Binding a MarR-type helix-turn-helix protein

How can a small helical binder satisfy a surface that mixes greasy side chains, charges of both signs and exposed backbone? Nonpolar patches need cover, while polar groups that give up water need new partners. That is the problem posed by this site on an HTH MarR-type domain-containing protein from Actinomycetes.

Target sequence: MAEAQALSDDIGFLLSRVGGMVLGSVNKALVPTGLRVRSYSVLVLACEQAEGVNQRGVAATMGLDPSQIVGLVDELEERGLVVRTLDPSDRRNKLIAATDEGRRLRDDAKARVDAAHGRYFEGIPEAVVNQMRDTLQSIAFPAPPE

Starting minibinder, 87 residues: MLEEVLRRVSPESRRAIRRMARAIERGAASGRLSSTLEIGYAINGLYIAYIDELPDVDNEQWNELFRILMEIGEEARRRHLRRARRR

Predicted structure:
């Protein structure tokens, strides 16, 4: 029908649908780790800096409300995967830093996520996948003006 | 149809799916979701927003849920259009 064709031809709809399906595959891949998509994302960010990441910065990066981040960090902290520390440069700020166990679980989780992504693009030439990645990166993270 | 899917998932997922279905139905019935495309975007957006509350929903189940939620939205939209024509 004309409405069904409009959905299948709309690039925005296609991006959102494929994005959701990929996200579902990631969530499934994470089951053995006990992480879910959002808690995994927080753990990844916490692992990027040895001293930890600013909690408000994590919320901004993920596009989530600060109250949503608190719950995710509580979950990870209860499992011994992260700790909250004071920012040495500004004691009013809290940092979220990964523990050694958190780093090990992140590595295991990342391997599972990477495998799920690999299965999703199986049969698509690597050059096409790379071109798609480059295009999406330029859209999502445009170069600053100047 | 929705109830069959709900029986196959955890209580947590069941609760999230019911909230998603209500949101789609209300949005379409009110006229806020006024096209098939808008209903489709809303369904995808809700899935992403609720992803952590859907621990046992895989892609096959999601494809089935997407079709069901789309049908719920389209029926509600048709009801809205019938009411609007009377005014």
């Amino acid at each position: 029908m004309a409405e069904a064709q409009a959905l299948s031809d709309d690039i925005g709809f296609l991006l959102s649908r494929v994005g959701g399906m990929v996200l579902g595959s990631v969530n499934k891949a994470l089951v053995p780790t006990g992480l879910r998509v959002r808690s995994y994302s927080v753990l990844v960010l916490a692992c990027e800096q040895a001293e930890g990441v600013n909690q408000r910065g994590v919320a901004a990066t993920m596009g989530l409300d600060p109250s949503q981040i608190v719950g995710l960090v509580d979950e990870l902290e209860e499992r011994g995967l992260v700790v909250r520390t004071l920012d040495p440069s500004d004691r009013r700020n809290k940092l979220i830093a990964a523990t050694d166990e958190g780093r090990r679980l992140r590595d295991d989780a990342k391997a599972r996520v990477d495998a799920a992504h690999g299965r999703y693009f199986e049969g698509i030439p690597e050059a096409v996948v790379n071109q798609m990645r480059d295009t999406l990166q330029s859209i999502a993270f445009p170069a600053p003006p100047e | 149809m929705l109830e069959e899917v709900l029986r196959r998932v955890s209580p947590e997922s069941r609760r999230a799916i019911r909230r998603m279905a209500r949101a789609i139905e209300r949005g379409a019935a009110s006229g806020r979701l006024s096209s098939t495309l808008e209903i489709g975007y809303a369904i995808n957006g809700l899935y992403i927003a609720y992803i952590d509350e859907l621990p046992d929903v895989d892609n096959e189940q999601w494809n089935e849920l997407f079709r069901i939620l789309m049908e719920i939205g389209e029926e509600a939209r048709r009801r809205h259009l019938r009411r609007a024509r009377r005014r």

All structures and binding outcomes here come from computation, not measurement. Each candidate changes the current lead, initially the starting binder, and is compared with it. A lead stays until explicitly replaced.

1. Binder D52, in helix 3, lies against target R36 and R38 and hydrogen-bonds to the backbone of V37 and R38. Which way does affinity move with D52E? Prediction: Nowhere much. Glutamate keeps those hydrogen bonds, suggesting room for a longer acid, though packing on R36 and binder A49's bond to R38 lapse.

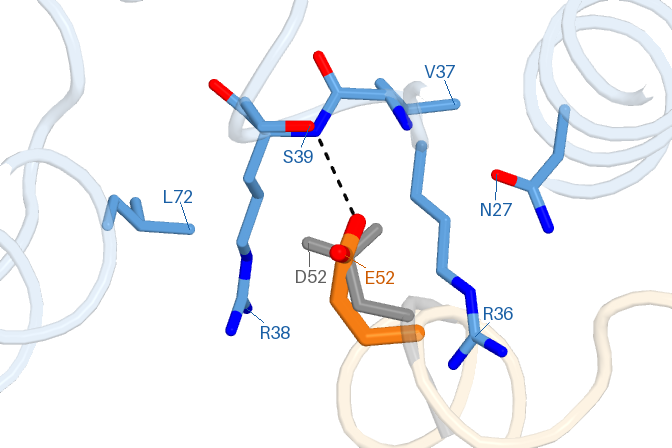
D52E beside target R36, V37 and R38, with the old side chain gray, the new one orange and target residues blue. The close-ups each come from a single predicted structure, whose polar contacts are dashed; some don't hold up in repeat predictions, and the text doesn't count them.

2. Binder N59, in helix 4, hydrogen-bonds to target S25 and the M21 backbone. Would N59S hurt the binder's grip? Prediction: Yes, it would weaken binding. No reliable bound arrangement emerges; serine may be too short to reach both partners.

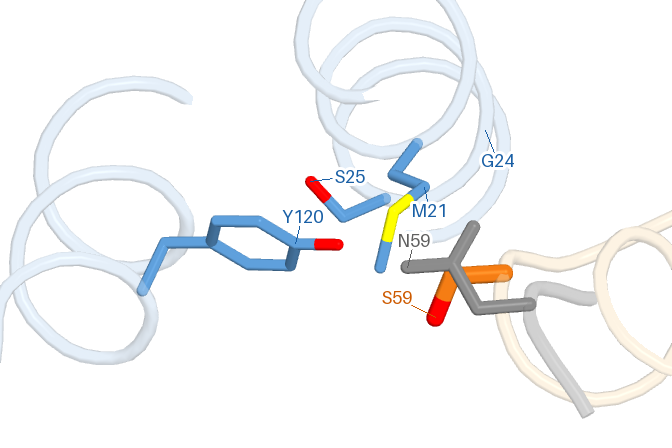
N59S beside target M21, G24 and S25.

3. Binder Y41, in helix 3, hydrogen-bonds to target D10 and covers G12 and F13, while D52 holds the R36–R38 stretch. True or false: would Y41V/D52A favor binding? Prediction: False; it would disfavor it. The complex becomes uncertain. Both changes remove polar groups, and this pair cannot separate their effects.

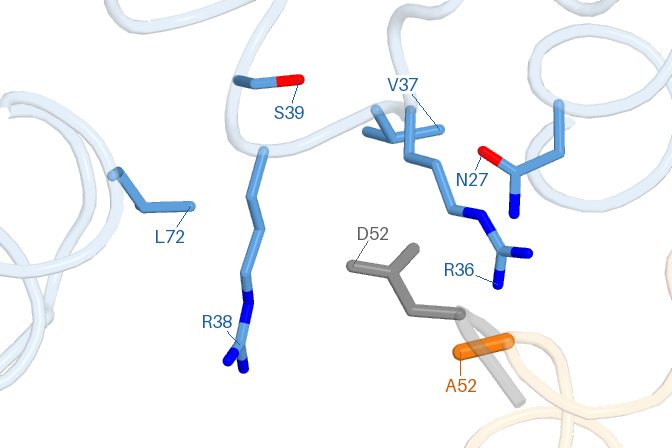
D52A beside target R36, V37 and R38.

4. Binder E12, in helix 2, forms a salt bridge with target R36, which D52 also touches. Is E12D/D52F positive, negative or null for affinity? Prediction: Negative, most likely. The binder has no clear placement. Either the shorter acid or a ring unable to replace D52's hydrogen bonds could be responsible.

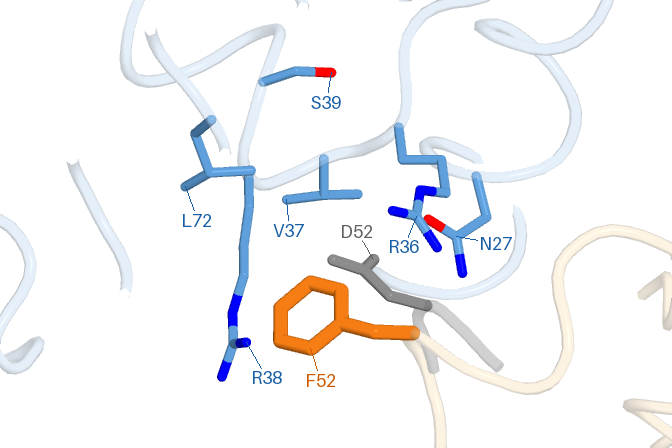
D52F beside target R36, V37 and R38.

5. Binder N44, in helix 3, hydrogen-bonds to target S16 and rests against R17. Where does N44M take affinity? Prediction: Downward. No convincing complex forms in the model, perhaps because methionine leaves the serine hydroxyl without a good partner.

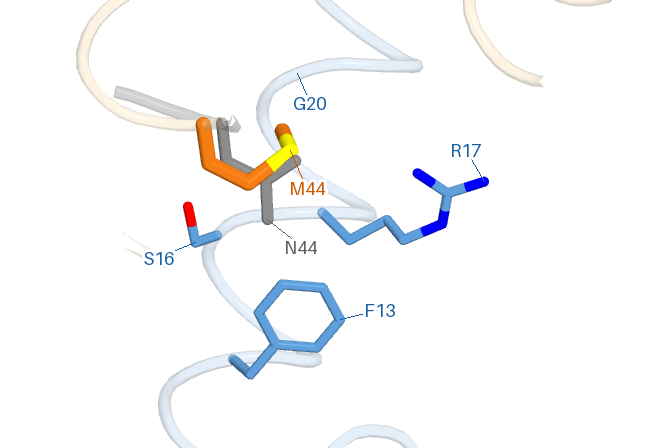
N44M beside target F13, S16 and R17.

6. Binder E53, in helix 3, only grazes target R36. Would E53D loosen the grip? Prediction: No, binding should hold steady. Aspartate makes no lasting contact, and binder I51 loses packing on target N27 and V37. Position 53 appears peripheral.

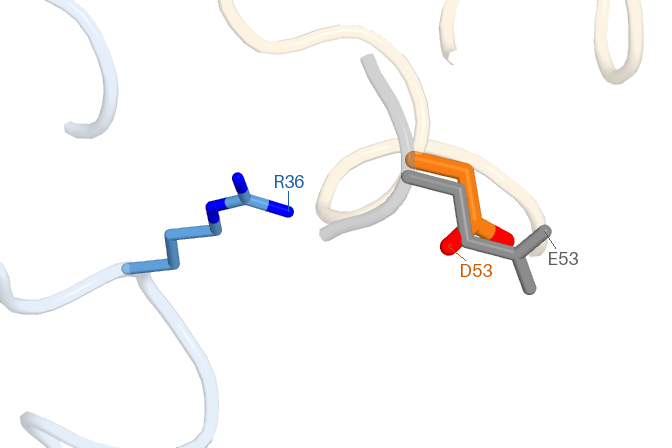
E53D beside target R36.

7. Binder L37, in helix 3, nestles against target L7, D10 and F13. True or false: would L37D help binding? Prediction: False; it would weaken it. The docking is unresolved. A carboxylate here plausibly suffers from both its greasy neighbours and repulsion by D10.

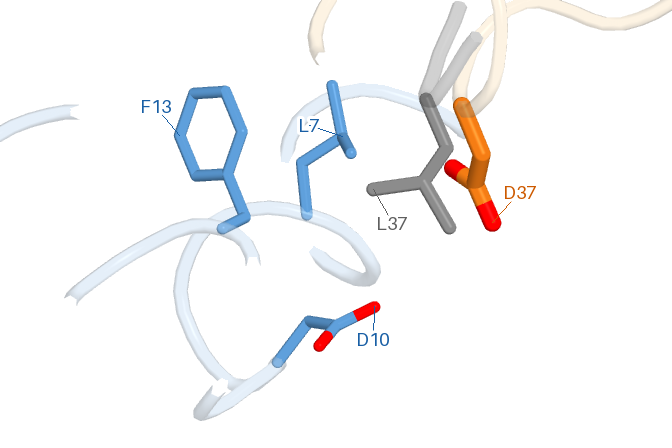
L37D beside target L7, D10 and F13.

8. Binder T36, in helix 3, hydrogen-bonds to target E3 and touches L7; N44 bonds to target S16. How does T36E/N44W rate for affinity? Prediction: Negative, most likely. No dependable interface appears. Glutamate may repel E3, tryptophan may crowd S16, or both.

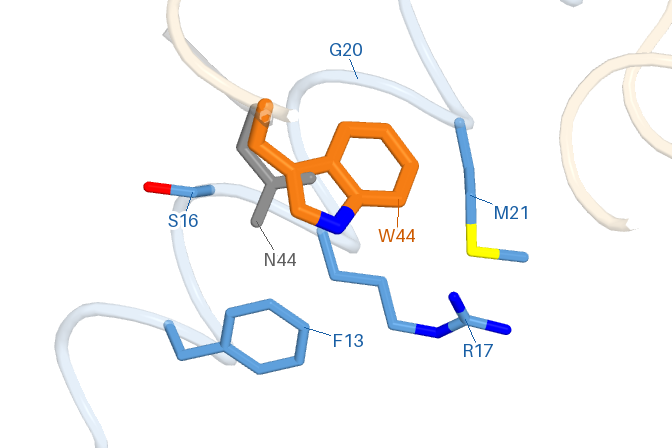
N44W beside target F13, S16 and R17.

9. In helix 3, binder A49 hydrogen-bonds through its backbone to target R38, and L54 brushes target N27. Which way does affinity go with A49G/L54I? Prediction: It stays about level. Glycine only skims R38, isoleucine has no persistent contact, and binder I51 slips off target V37. These contacts seem dispensable.

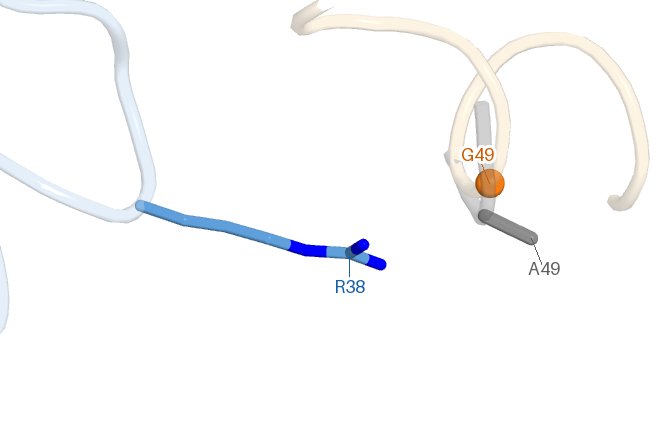
A49G beside target R38.

10. Binder D52 hydrogen-bonds to the backbone of target V37 and R38. Would D52A alone hurt binding? Prediction: Yes, it would weaken it. The model finds no trustworthy fit, probably because a methyl group cannot accept those bonds. This change could by itself explain candidate 3's decline.

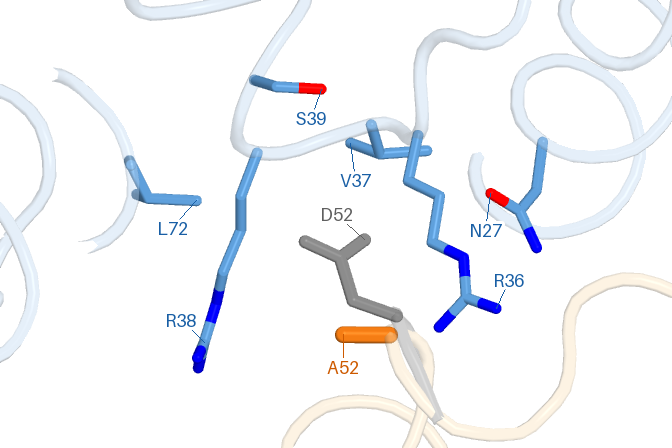
D52A beside target R36, V37 and R38.

11. Binder Y41 hydrogen-bonds to target D10 and the F13 backbone, and covers G12 and F13. True or false: would Y41R favor binding? Prediction: True, by a large margin, making this the current lead. Arginine lies against F13 and binder I48 gains contact with target S16, although the tyrosine's hydrogen bonds and some packing elsewhere disappear. The contacts alone do not explain the gain; positive charge near D10 may contribute.

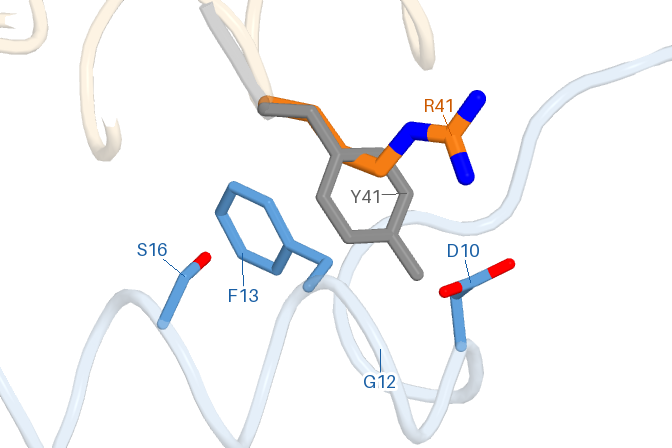
Y41R beside target D10, G12 and F13.

12. Binder P55, in the loop after helix 3, leans on target R36. Is P55D positive, negative or null? Prediction: Negative, most likely. Yet aspartate forms a salt bridge with R36, and binder D52 gains a hydrogen bond to target N27. These contacts leave the loss unexplained; another acid near D52 and E53 may carry a cost.

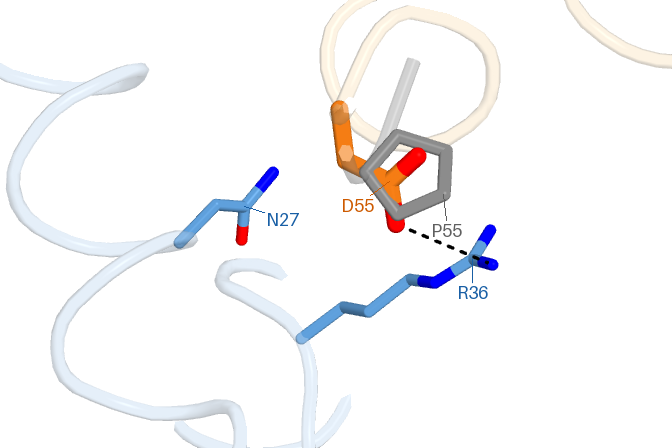
P55D beside target N27 and R36.

13. Binder P55 touches target R36, and N63, in helix 4, hydrogen-bonds to target R17. Where does affinity move with P55A/N63D? Prediction: Upward, and both changes join the current lead. Alanine still touches R36 and aspartate forms a salt bridge with R17, while binder N59 loses packing on target M21. The charge pairing is a plausible benefit, but neither change is tested alone.

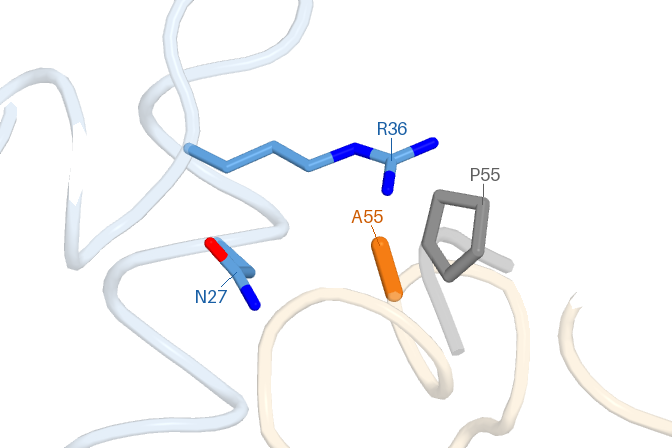
P55A beside target N27 and R36.

14. In the current lead, binder R41 forms a salt bridge with target D10 and lies on F13; D52 grips target R36–R38. Would R41K/D52W hurt binding? Prediction: Yes, severely. No credible bound structure results. Tryptophan removes the backbone-binding acid and lysine lacks arginine's flat, branched tip, but their shares of the loss are unknown.

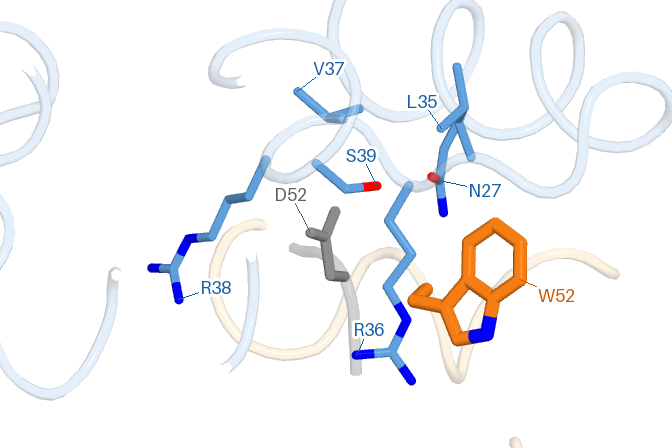
D52W beside target R36, V37 and R38.

15. Binder N44 bonds to target S16, and A55 touches target R36. True or false: would N44L/A55D favor binding? Prediction: False; it would strongly disfavor it. The binding geometry is left in doubt. Both changes echo earlier setbacks, a nonpolar residue at 44 and an acid at 55, so either may contribute.

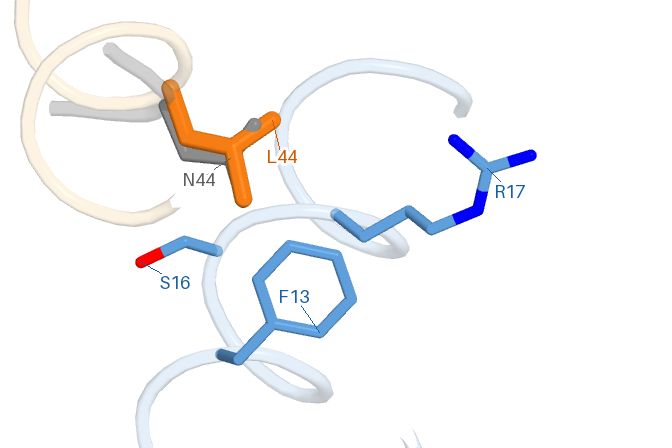
N44L beside target F13, S16 and R17.

16. Binder Y47, in helix 3, sits over target G20. How does Y47R rate for affinity? Prediction: Positive, most likely, and it becomes the current lead. Arginine keeps that contact and hydrogen-bonds to the G20 backbone, which glycine's lack of a side chain probably leaves accessible. Binder T36 and N59 gain contacts with target E3 and M21 respectively, while I51 loses target V37.

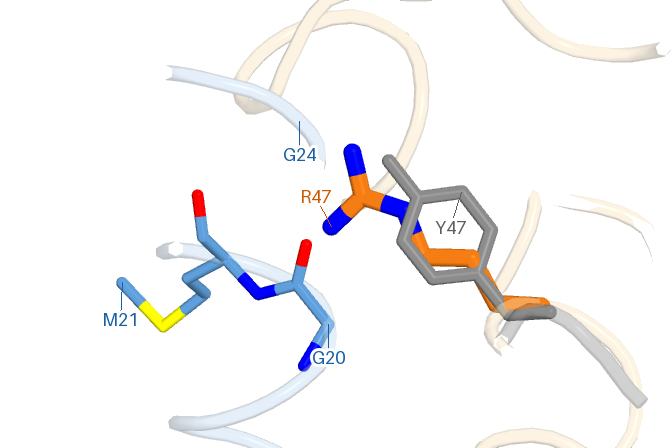
Y47R beside target G20, M21 and G24.

17. Binder I51, in helix 3, presses on target L23 and hydrogen-bonds through its backbone to N27. Which way does I51S move affinity? Prediction: Downward. Serine keeps both contacts, but probably covers the leucine less well. Binder D52 also loses its bond to target N27, which binder A55 now touches.

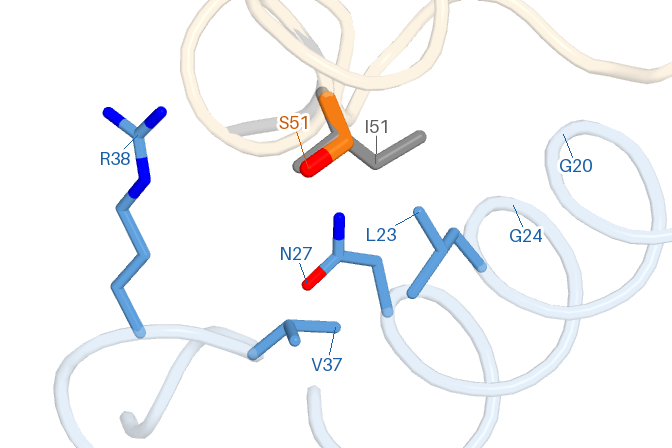
I51S beside target L23, N27 and V37.

18. Binder L37 touches target L7 and D10, while D52 hydrogen-bonds to target N27 and the R36–R38 backbone. Would L37N/D52N weaken the grip? Prediction: No, it should hold about steady. N37 adds hydrogen bonds to target D10 and the Q5 backbone. N52 keeps its bonds to target R36 and R38 but loses N27 and V37, and binder T36 lets go of target E3. Gains and losses may offset each other.

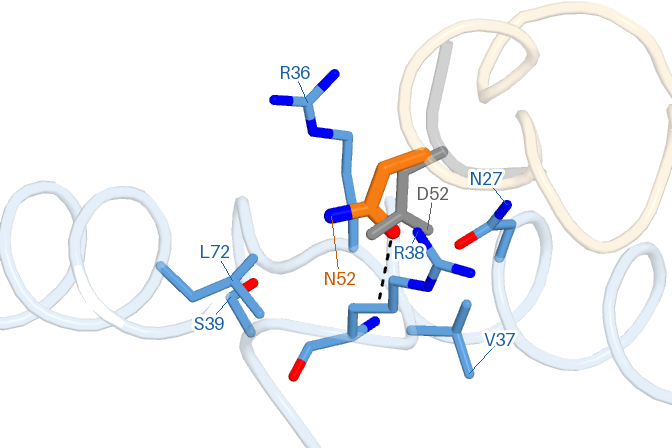
D52N beside target N27, R36, V37 and R38.

The best design is candidate 16, carrying Y41R/Y47R/P55A/N63D. It is predicted to bind far better than the start, with a confidently modelled interface.

Final binder: MLEEVLRRVSPESRRAIRRMARAIERGAASGRLSSTLEIGRAINGLRIAYIDELADVDNEQWDELFRILMEIGEEARRRHLRRARRR

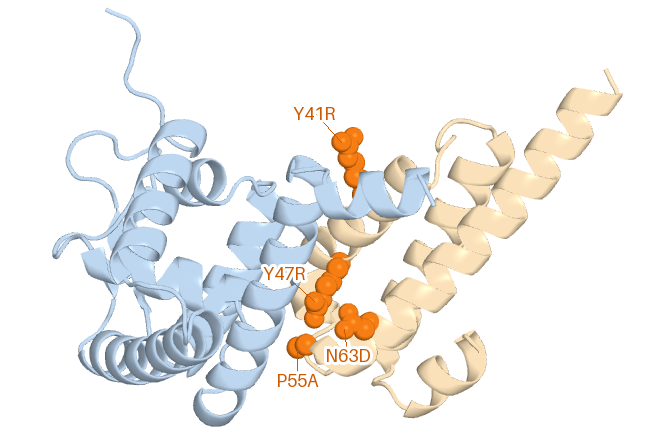
The final complex, with the target pale blue, the binder pale orange and side chains that differ from the start as orange spheres.

What does this target want? The predictions favor an interface built along binder helix 3, with arginine at 41 by target D10 and F13, and arginine at 47 by the G20 backbone. They favor asparagine at 44 for target S16, a substantial nonpolar residue at 51 against L23, and a hydrogen-bond acceptor at 52 for the V37–R38 backbone. Aspartate or glutamate serves at 52, and asparagine is tolerated when paired with L37N. In helix 4, they favor asparagine at 59 for target M21 and S25 and, together with alanine at 55, aspartate at 63 facing R17.

The predictions argue against nonpolar replacements at 44 or 52, serine at 51 or 59, and aspartate at 37 or 55. A new salt bridge does not by itself ensure better predicted binding.